Scientist: The target is the ASCH domain of mouse activating signal cointegrator 1: LSMHQPWASLLVRGIKRVEGRSWYTPHRGRLWIAATGKRPSPQEVSELQATYRLLRGKDVEFPNDYPSGCLLGCVDLIDCLSQKQFQEQFPDISQ

The starting minibinder is: NRVEPFLPGADADLIVRFRPDGEVHEEKNRMLRRLRRGDRALYRRISGQFAELIRRMEEEAYEDPEAMVRLNAQMDRLIDELEREVRAL

Predicted starting complex, target first:
């Protein structure tokens, strides 16, 4: 899965746990994550870290860098839901 | 609800859920450095194959989930090949 930084590194680290897309996939299990060539600004990084600190708590450890155009790691793709299904199954803000 | 306040593709109809499964950036780089020291020609070939797959993931599969799955399988095989070649040094 190709994804813009800084979201790609947050996903591989488990800080980001969901991704919004316009498509469905039946694929489950291991999915390789690569960062696109688009470089994030320091301000984009700072703002997103502040947001995820609120969501995950002050003890969250962010990556030291957000490299672009590279393979970052893998994740386990566990589900692909409609927005309605997601809200029904995960109404809690802690997701 | 603040689950994902800055979602890429703000008009998304689907939510894909993930769990972390492994960090490989540093491990892959370590394996490639070992390969470079042991077999420079193979290092250049495998590094080129990684670069090409990463490019194709962005250009061909960003919006195409079937291409994503096909290229994901190619990445699986390339990682497995790198591991085997490093072990054979």
């Amino acid at each position: 899965l190709s994804m813009h930084q800084p979201w790609a590194s947050l996903l591989v680290r488990g800080i980001k746990r969901v991704e919004g897309r316009s498509w469905y996939t039946p694929h489950r299990g291991r999915l390789w994550i690569a960062a696109t060539g688009k470089r994030p600004s320091p301000q984009e990084v700072s703002e997103l870290q502040a947001t995820y600190r609120l969501l995950r708590g002050k003890d969250v450890e962010f990556p030291n860098d957000y490299p672009s155009g590279c393979l970052l790691g893998c994740v386990d793709l566990i589900d692909c839901l409609s927005q309605k299904q997601f809200q029904e199954q995960f109404p809690d803000i802690s997701q | 609800n603040r689950v994902e306040p800055f979602l890429p593709g703000a008009d998304a109809d689907l939510i894909v859920r993930f769990r972390p499964d492994g960090e490989v950036h540093e491990e892959k780089n370590r394996m490639l450095r070992r390969l470079r020291r042991g077999d420079r020609a193979l290092y250049r070939r495998i590094s080129g194959q990684f670069a090409e797959l990463i490019r194709r993931m962005e250009e061909e599969a960003y919006e195409d989930p079937e291409a994503m799955v096909r290229l994901n399988a190619q990445m699986d095989r390339l990682i497995d090949e790198l591991e085997r070649e490093v072990r054979a040094l």

Colleague: All structures and outcomes here are computed predictions, plausible but untested by experiment.

Scientist: What does Pro20→Tyr + Met75→Phe do? The binder's loop proline touches target Gly14, and its helical methionine meets target Trp32 and Leu71.

Colleague: Predicted binding is unchanged, so the starting design remains the parent. Tyrosine adds target Val12 and Arg13, while phenylalanine keeps methionine's partners. Hydrogen bonds lost elsewhere may offset the gain.

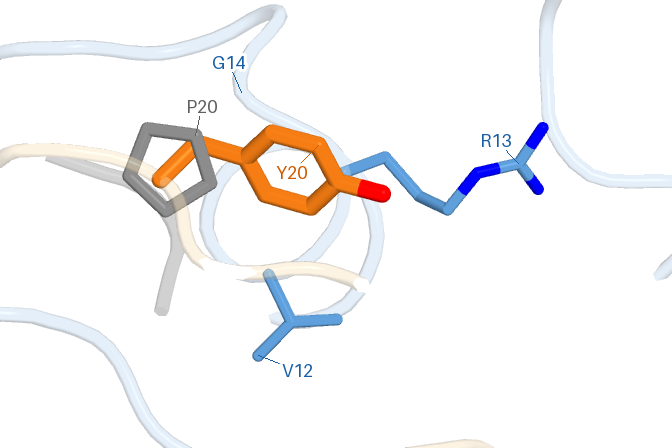
Pro20→Tyr beside target Val12, Arg13 and Gly14, with the old side chain gray, the new orange and target residues blue. Throughout, dashed lines are the polar contacts of just the one model drawn; the text follows the consensus of the predictions, so the two can differ.

Scientist: And Arg17→Phe + Phe50→Ile? The strand arginine forms a salt bridge with target Asp79, and the helical phenylalanine grazes target Leu71.

Colleague: This mutant ranks about level, and the parent stays. Isoleucine rests on target Leu71, and the new phenylalanine joins target Ile78, Leu81, Phe86 and Phe90, perhaps just compensating for the lost bridge.

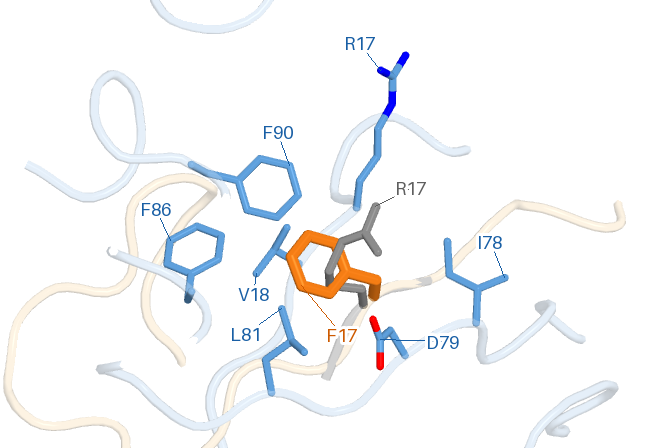
Arg17→Phe among target Ile78, Asp79, Phe86 and Phe90.

Scientist: What about the loop swaps Arg2→Ile + Val3→Asn + Glu63→Asp? Valine contacts target Ile93; the others only brush the target.

Colleague: There is no real change, and none is kept. Isoleucine reaches target Ser94 and Gln95, and asparagine target Leu55 and Arg56, but binder Asp13 loses backbone hydrogen bonds, possibly an even trade.

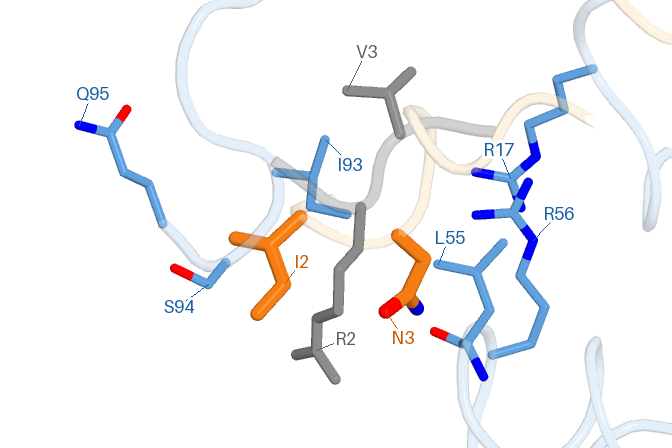
Val3→Asn + Arg2→Ile near target Leu55, Arg56, Ser94 and Gln95, with the old binder laid onto the new pose.

Scientist: How does Pro5→Ser + Asn72→Asp fare? The loop proline touches target Thr51, and the helical asparagine hydrogen-bonds to the backbone of target Arg30 and Trp32.

Colleague: It ranks slightly higher and becomes the parent. Serine has no lasting contact, while aspartate retains target Leu31 and Trp32. A negative charge may suit nearby target Arg30, though neither swap is tested alone.

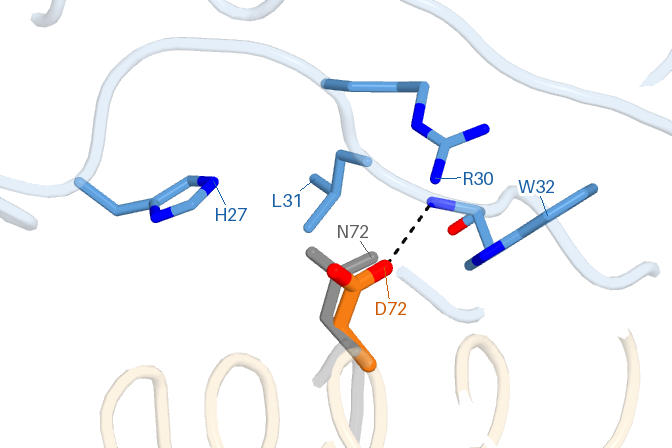
Asn72→Asp beside target Arg30, Leu31 and Trp32.

Scientist: And Pro8→Arg + Val16→Phe + Glu58→Asp? The loop proline meets target Trp7, the strand valine target Leu77, and the helical glutamate target Thr36 and Gly37.

Colleague: Predicted binding holds steady, so the parent stands. Phenylalanine adds target Trp23 and Cys80, among others. Arginine pairs with target Glu19 but approaches target Arg21, and aspartate loses the Gly37 hydrogen bond, so the effects may cancel.

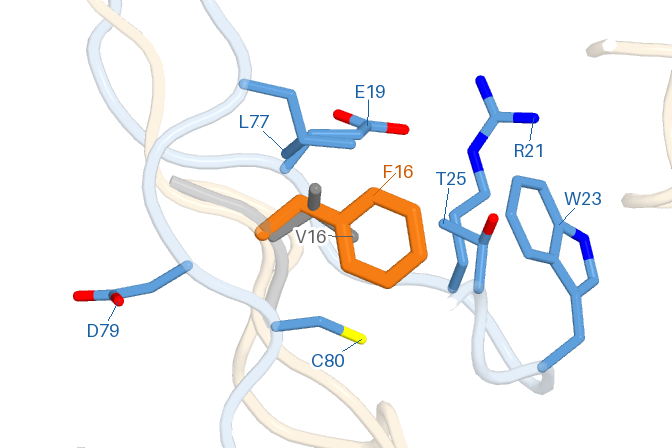
Val16→Phe among target Trp23, Thr25, Leu77 and Cys80.

Scientist: What of Pro8→Gly + Ile15→Val + Val16→Phe? The strand isoleucine lies against target Val18, Gln83 and Phe86.

Colleague: It ranks alongside the parent and is dropped. Valine keeps those partners, glycine hydrogen-bonds to target Gln83, and phenylalanine again broadens its contacts. Extra bulk there brings no evident benefit in either combination.

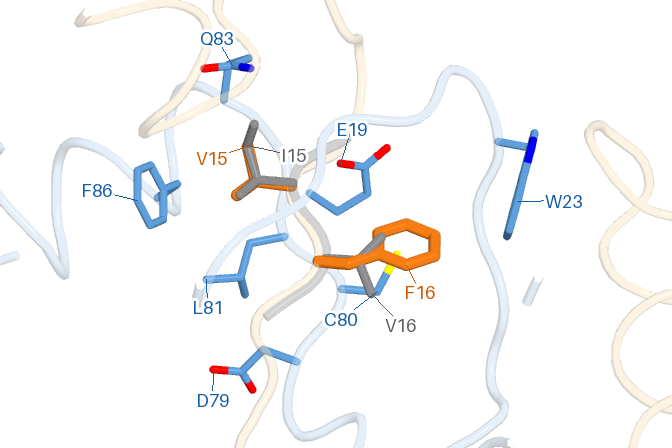
Val16→Phe + Ile15→Val near target Trp23, Cys80, Gln83 and Phe86.

Scientist: How about Val3→Ser + Met75→Val + Ile79→Trp? The loop valine has no steady partner here. Both helix residues touch target Trp32, and methionine also meets Leu71.

Colleague: Predicted binding is slightly improved, and all three carry forward. Serine stays free, while both helix positions now touch target Trp32 and Leu71. A large ring beside a smaller neighbor may cover this hydrophobic patch better.

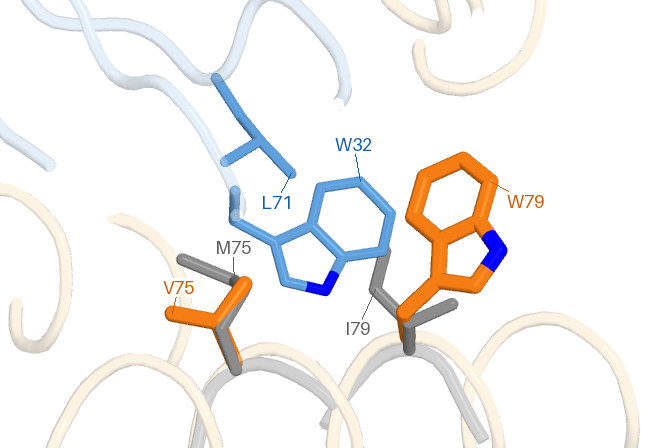
Met75→Val + Ile79→Trp against target Trp32 and Leu71.

Scientist: And Phe18→Arg + Glu58→Asp? The phenylalanine, just past the strand, sits among target Leu1, Leu11, Val75 and Leu77. The glutamate contacts target Thr36 and Gly37.

Colleague: The mutant ranks slightly better and takes over as parent. The pose shifts, with arginine against target Arg13 and Gly14, and aspartate still on Thr36. Binder Glu4 gains hydrogen bonds to the target backbone and a salt bridge to target Arg56. The rearrangement may matter more than arginine's own contacts.

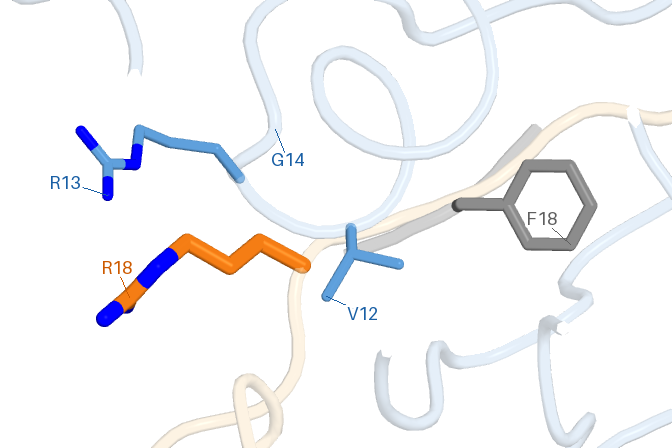
Phe18→Arg near target Val12, Arg13 and Gly14, with the old binder laid onto the new pose.

Scientist: What does Arg2→Ile + Ser3→Val + Glu63→Asp do? The first two hardly engage the target, and the glutamate hydrogen-bonds to target Ser22.

Colleague: Predicted binding is unchanged, as is the parent. Isoleucine finds target Leu54 and Leu55, valine finds nothing steady, and aspartate loses the hydrogen bond, perhaps balancing the new packing.

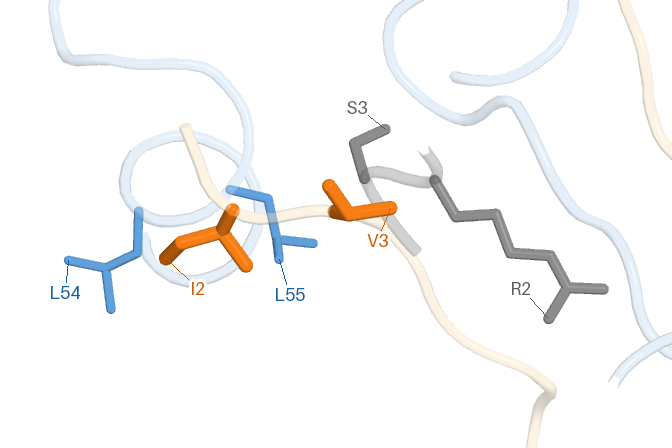
Arg2→Ile + Ser3→Val near target Leu54 and Leu55, with the old binder laid onto the new pose.

Scientist: And Arg18→Tyr + Tyr62→Asp? The arginine touches target Arg13 and Gly14, and the loop tyrosine rests on target Ser2.

Colleague: Predicted binding is reduced, so both are discarded. The pose shifts again, with the new tyrosine in the hydrophobic site phenylalanine once held. Aspartate pairs with target Arg21, but binder Glu4 loses its bonds to the target backbone. An aromatic at 18 may favor the earlier arrangement, though the swap at 62 could also be responsible.

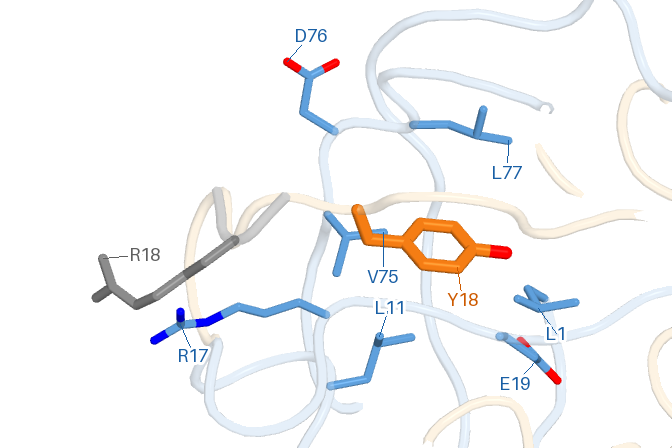
Arg18→Tyr among target Leu1, Leu11, Val75 and Leu77, with the old binder laid onto the new pose.

Scientist: What about the loop swaps Phe6→Val + Arg19→Val? Phenylalanine touches target Gln83, and arginine spans target Arg30, Cys74, Val75 and Asp76.

Colleague: The ranking hardly moves, and the parent stays. Binder Val6 meets target Trp7, and binder Val19 keeps only target Val75, suggesting neither large side chain is essential.

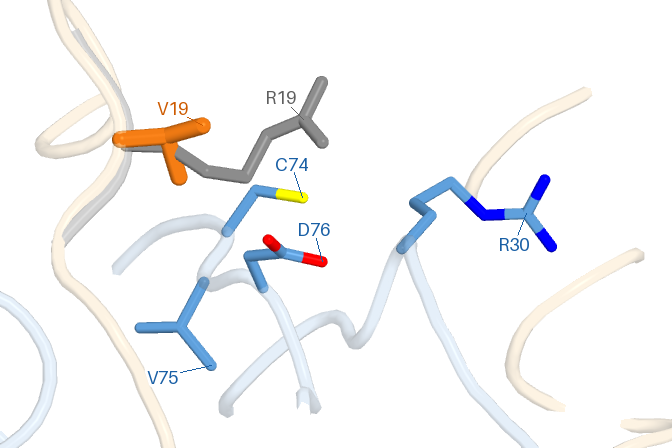
Arg19→Val beside target Arg30, Cys74, Val75 and Asp76.

Scientist: And Glu4→Phe + Asp11→Tyr? The loop glutamate bonds with target Arg17, Val18, Tyr52 and Arg56. The strand aspartate pairs backbones with target Arg21 and Gln83.

Colleague: This ranks about the same and is not kept. Tyrosine preserves the backbone pairing. Phenylalanine moves to target Phe86, Phe90 and Ile93, where hydrophobic packing may replace the polar bonds.

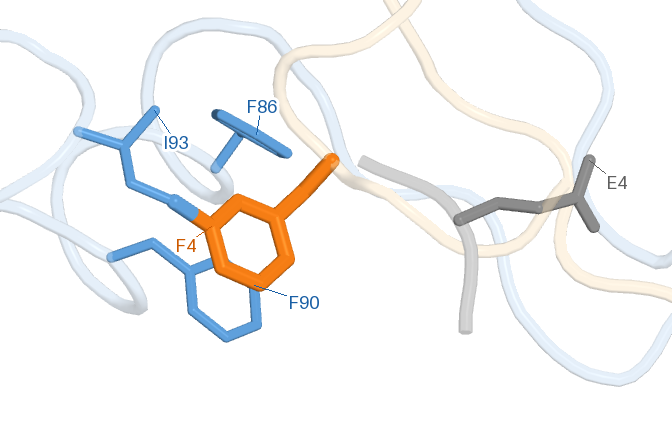
Glu4→Phe near target Phe86, Phe90 and Ile93, with the old binder laid onto the new pose.

Scientist: How does Leu7→Pro + Asp13→Ala do? The loop leucine skims target Gly20. The strand aspartate touches target Val18 and pairs backbones with Leu81.

Colleague: It ranks slightly higher, making it the parent. Proline settles on target Val18 and Gly20, while alanine keeps the pairing and touches target Phe86. A stiffer loop could help, as could removing charge beside hydrophobic residues.

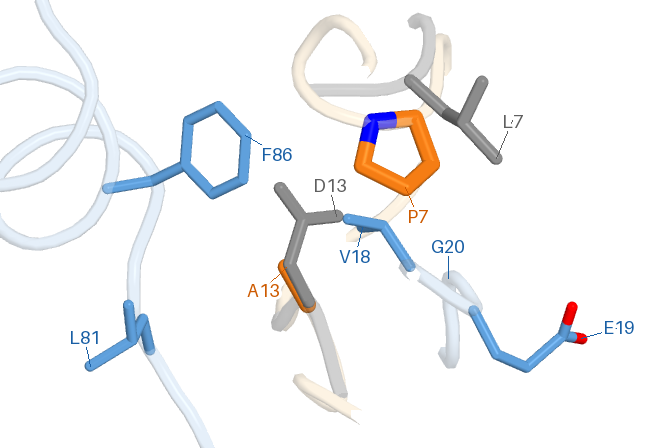
Asp13→Ala + Leu7→Pro near target Val18, Gly20, Leu81 and Phe86.

Scientist: And Pro7→Leu + Ala12→Ser? Proline has the contacts just described, and the strand alanine meets target Arg21 and Tyr24.

Colleague: Predicted binding is essentially unchanged, and the parent is retained. Leucine loses target Val18, while serine adds a hydrogen bond to the backbone of target Trp23, possibly compensating.

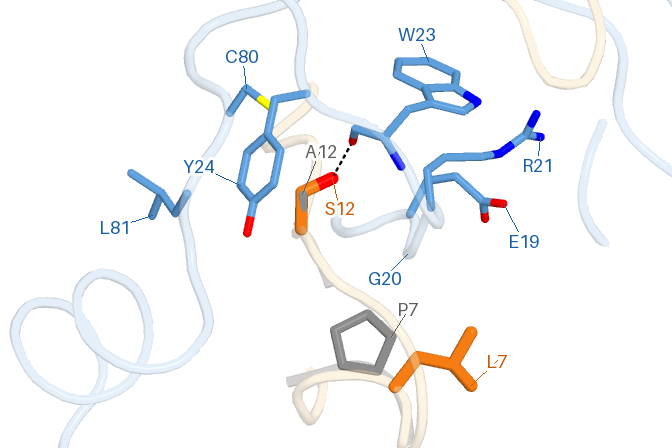
Ala12→Ser + Pro7→Leu near target Gly20, Arg21, Trp23 and Tyr24.

Scientist: Which design ranks best overall?

Colleague: The one carrying Pro5→Ser + Asn72→Asp + Val3→Ser + Met75→Val + Ile79→Trp + Phe18→Arg + Glu58→Asp + Leu7→Pro + Asp13→Ala. Each step is slight, yet it ranks far better than the start: NRSESFPPGADAALIVRRRPDGEVHEEKNRMLRRLRRGDRALYRRISGQFAELIRRMDEEAYEDPEAMVRLDAQVDRLWDELEREVRAL

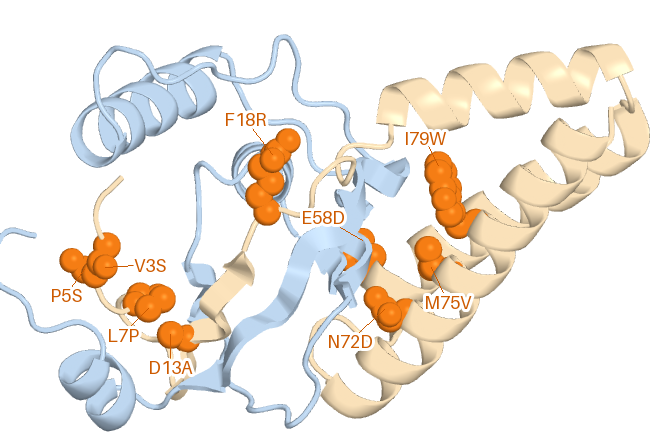
The final complex, with the target pale blue, the binder pale orange and side chains differing from the start as orange spheres.

Scientist: So what does this target want from a binder?

Colleague: The predictions favor a strand that pairs with the target's backbone and offers hydrophobic side chains. It ends up displaced by two residues from its starting alignment: binder Leu14 meets target Trp23 and Leu77, binder Ile15 target Phe86 and Phe90, and binder Val16 target Leu11 and Val75. This arrangement goes with alanine at binder position 13 and arginine at 18.

On the helices, they favor hydrophobic cover from binder Ile54, Val75 and Trp79 over target Leu71 and Trp32, and from binder Met57 and Met68 around target Leu1. Acidic binder Asp72 and Asp76 pair with target Arg30.

They disfavor combining tyrosine at binder position 18 with aspartate at 62, and give little reward for simply adding contacts near the binder's N-terminus. Because the swaps come in groups, these preferences apply most safely to combinations.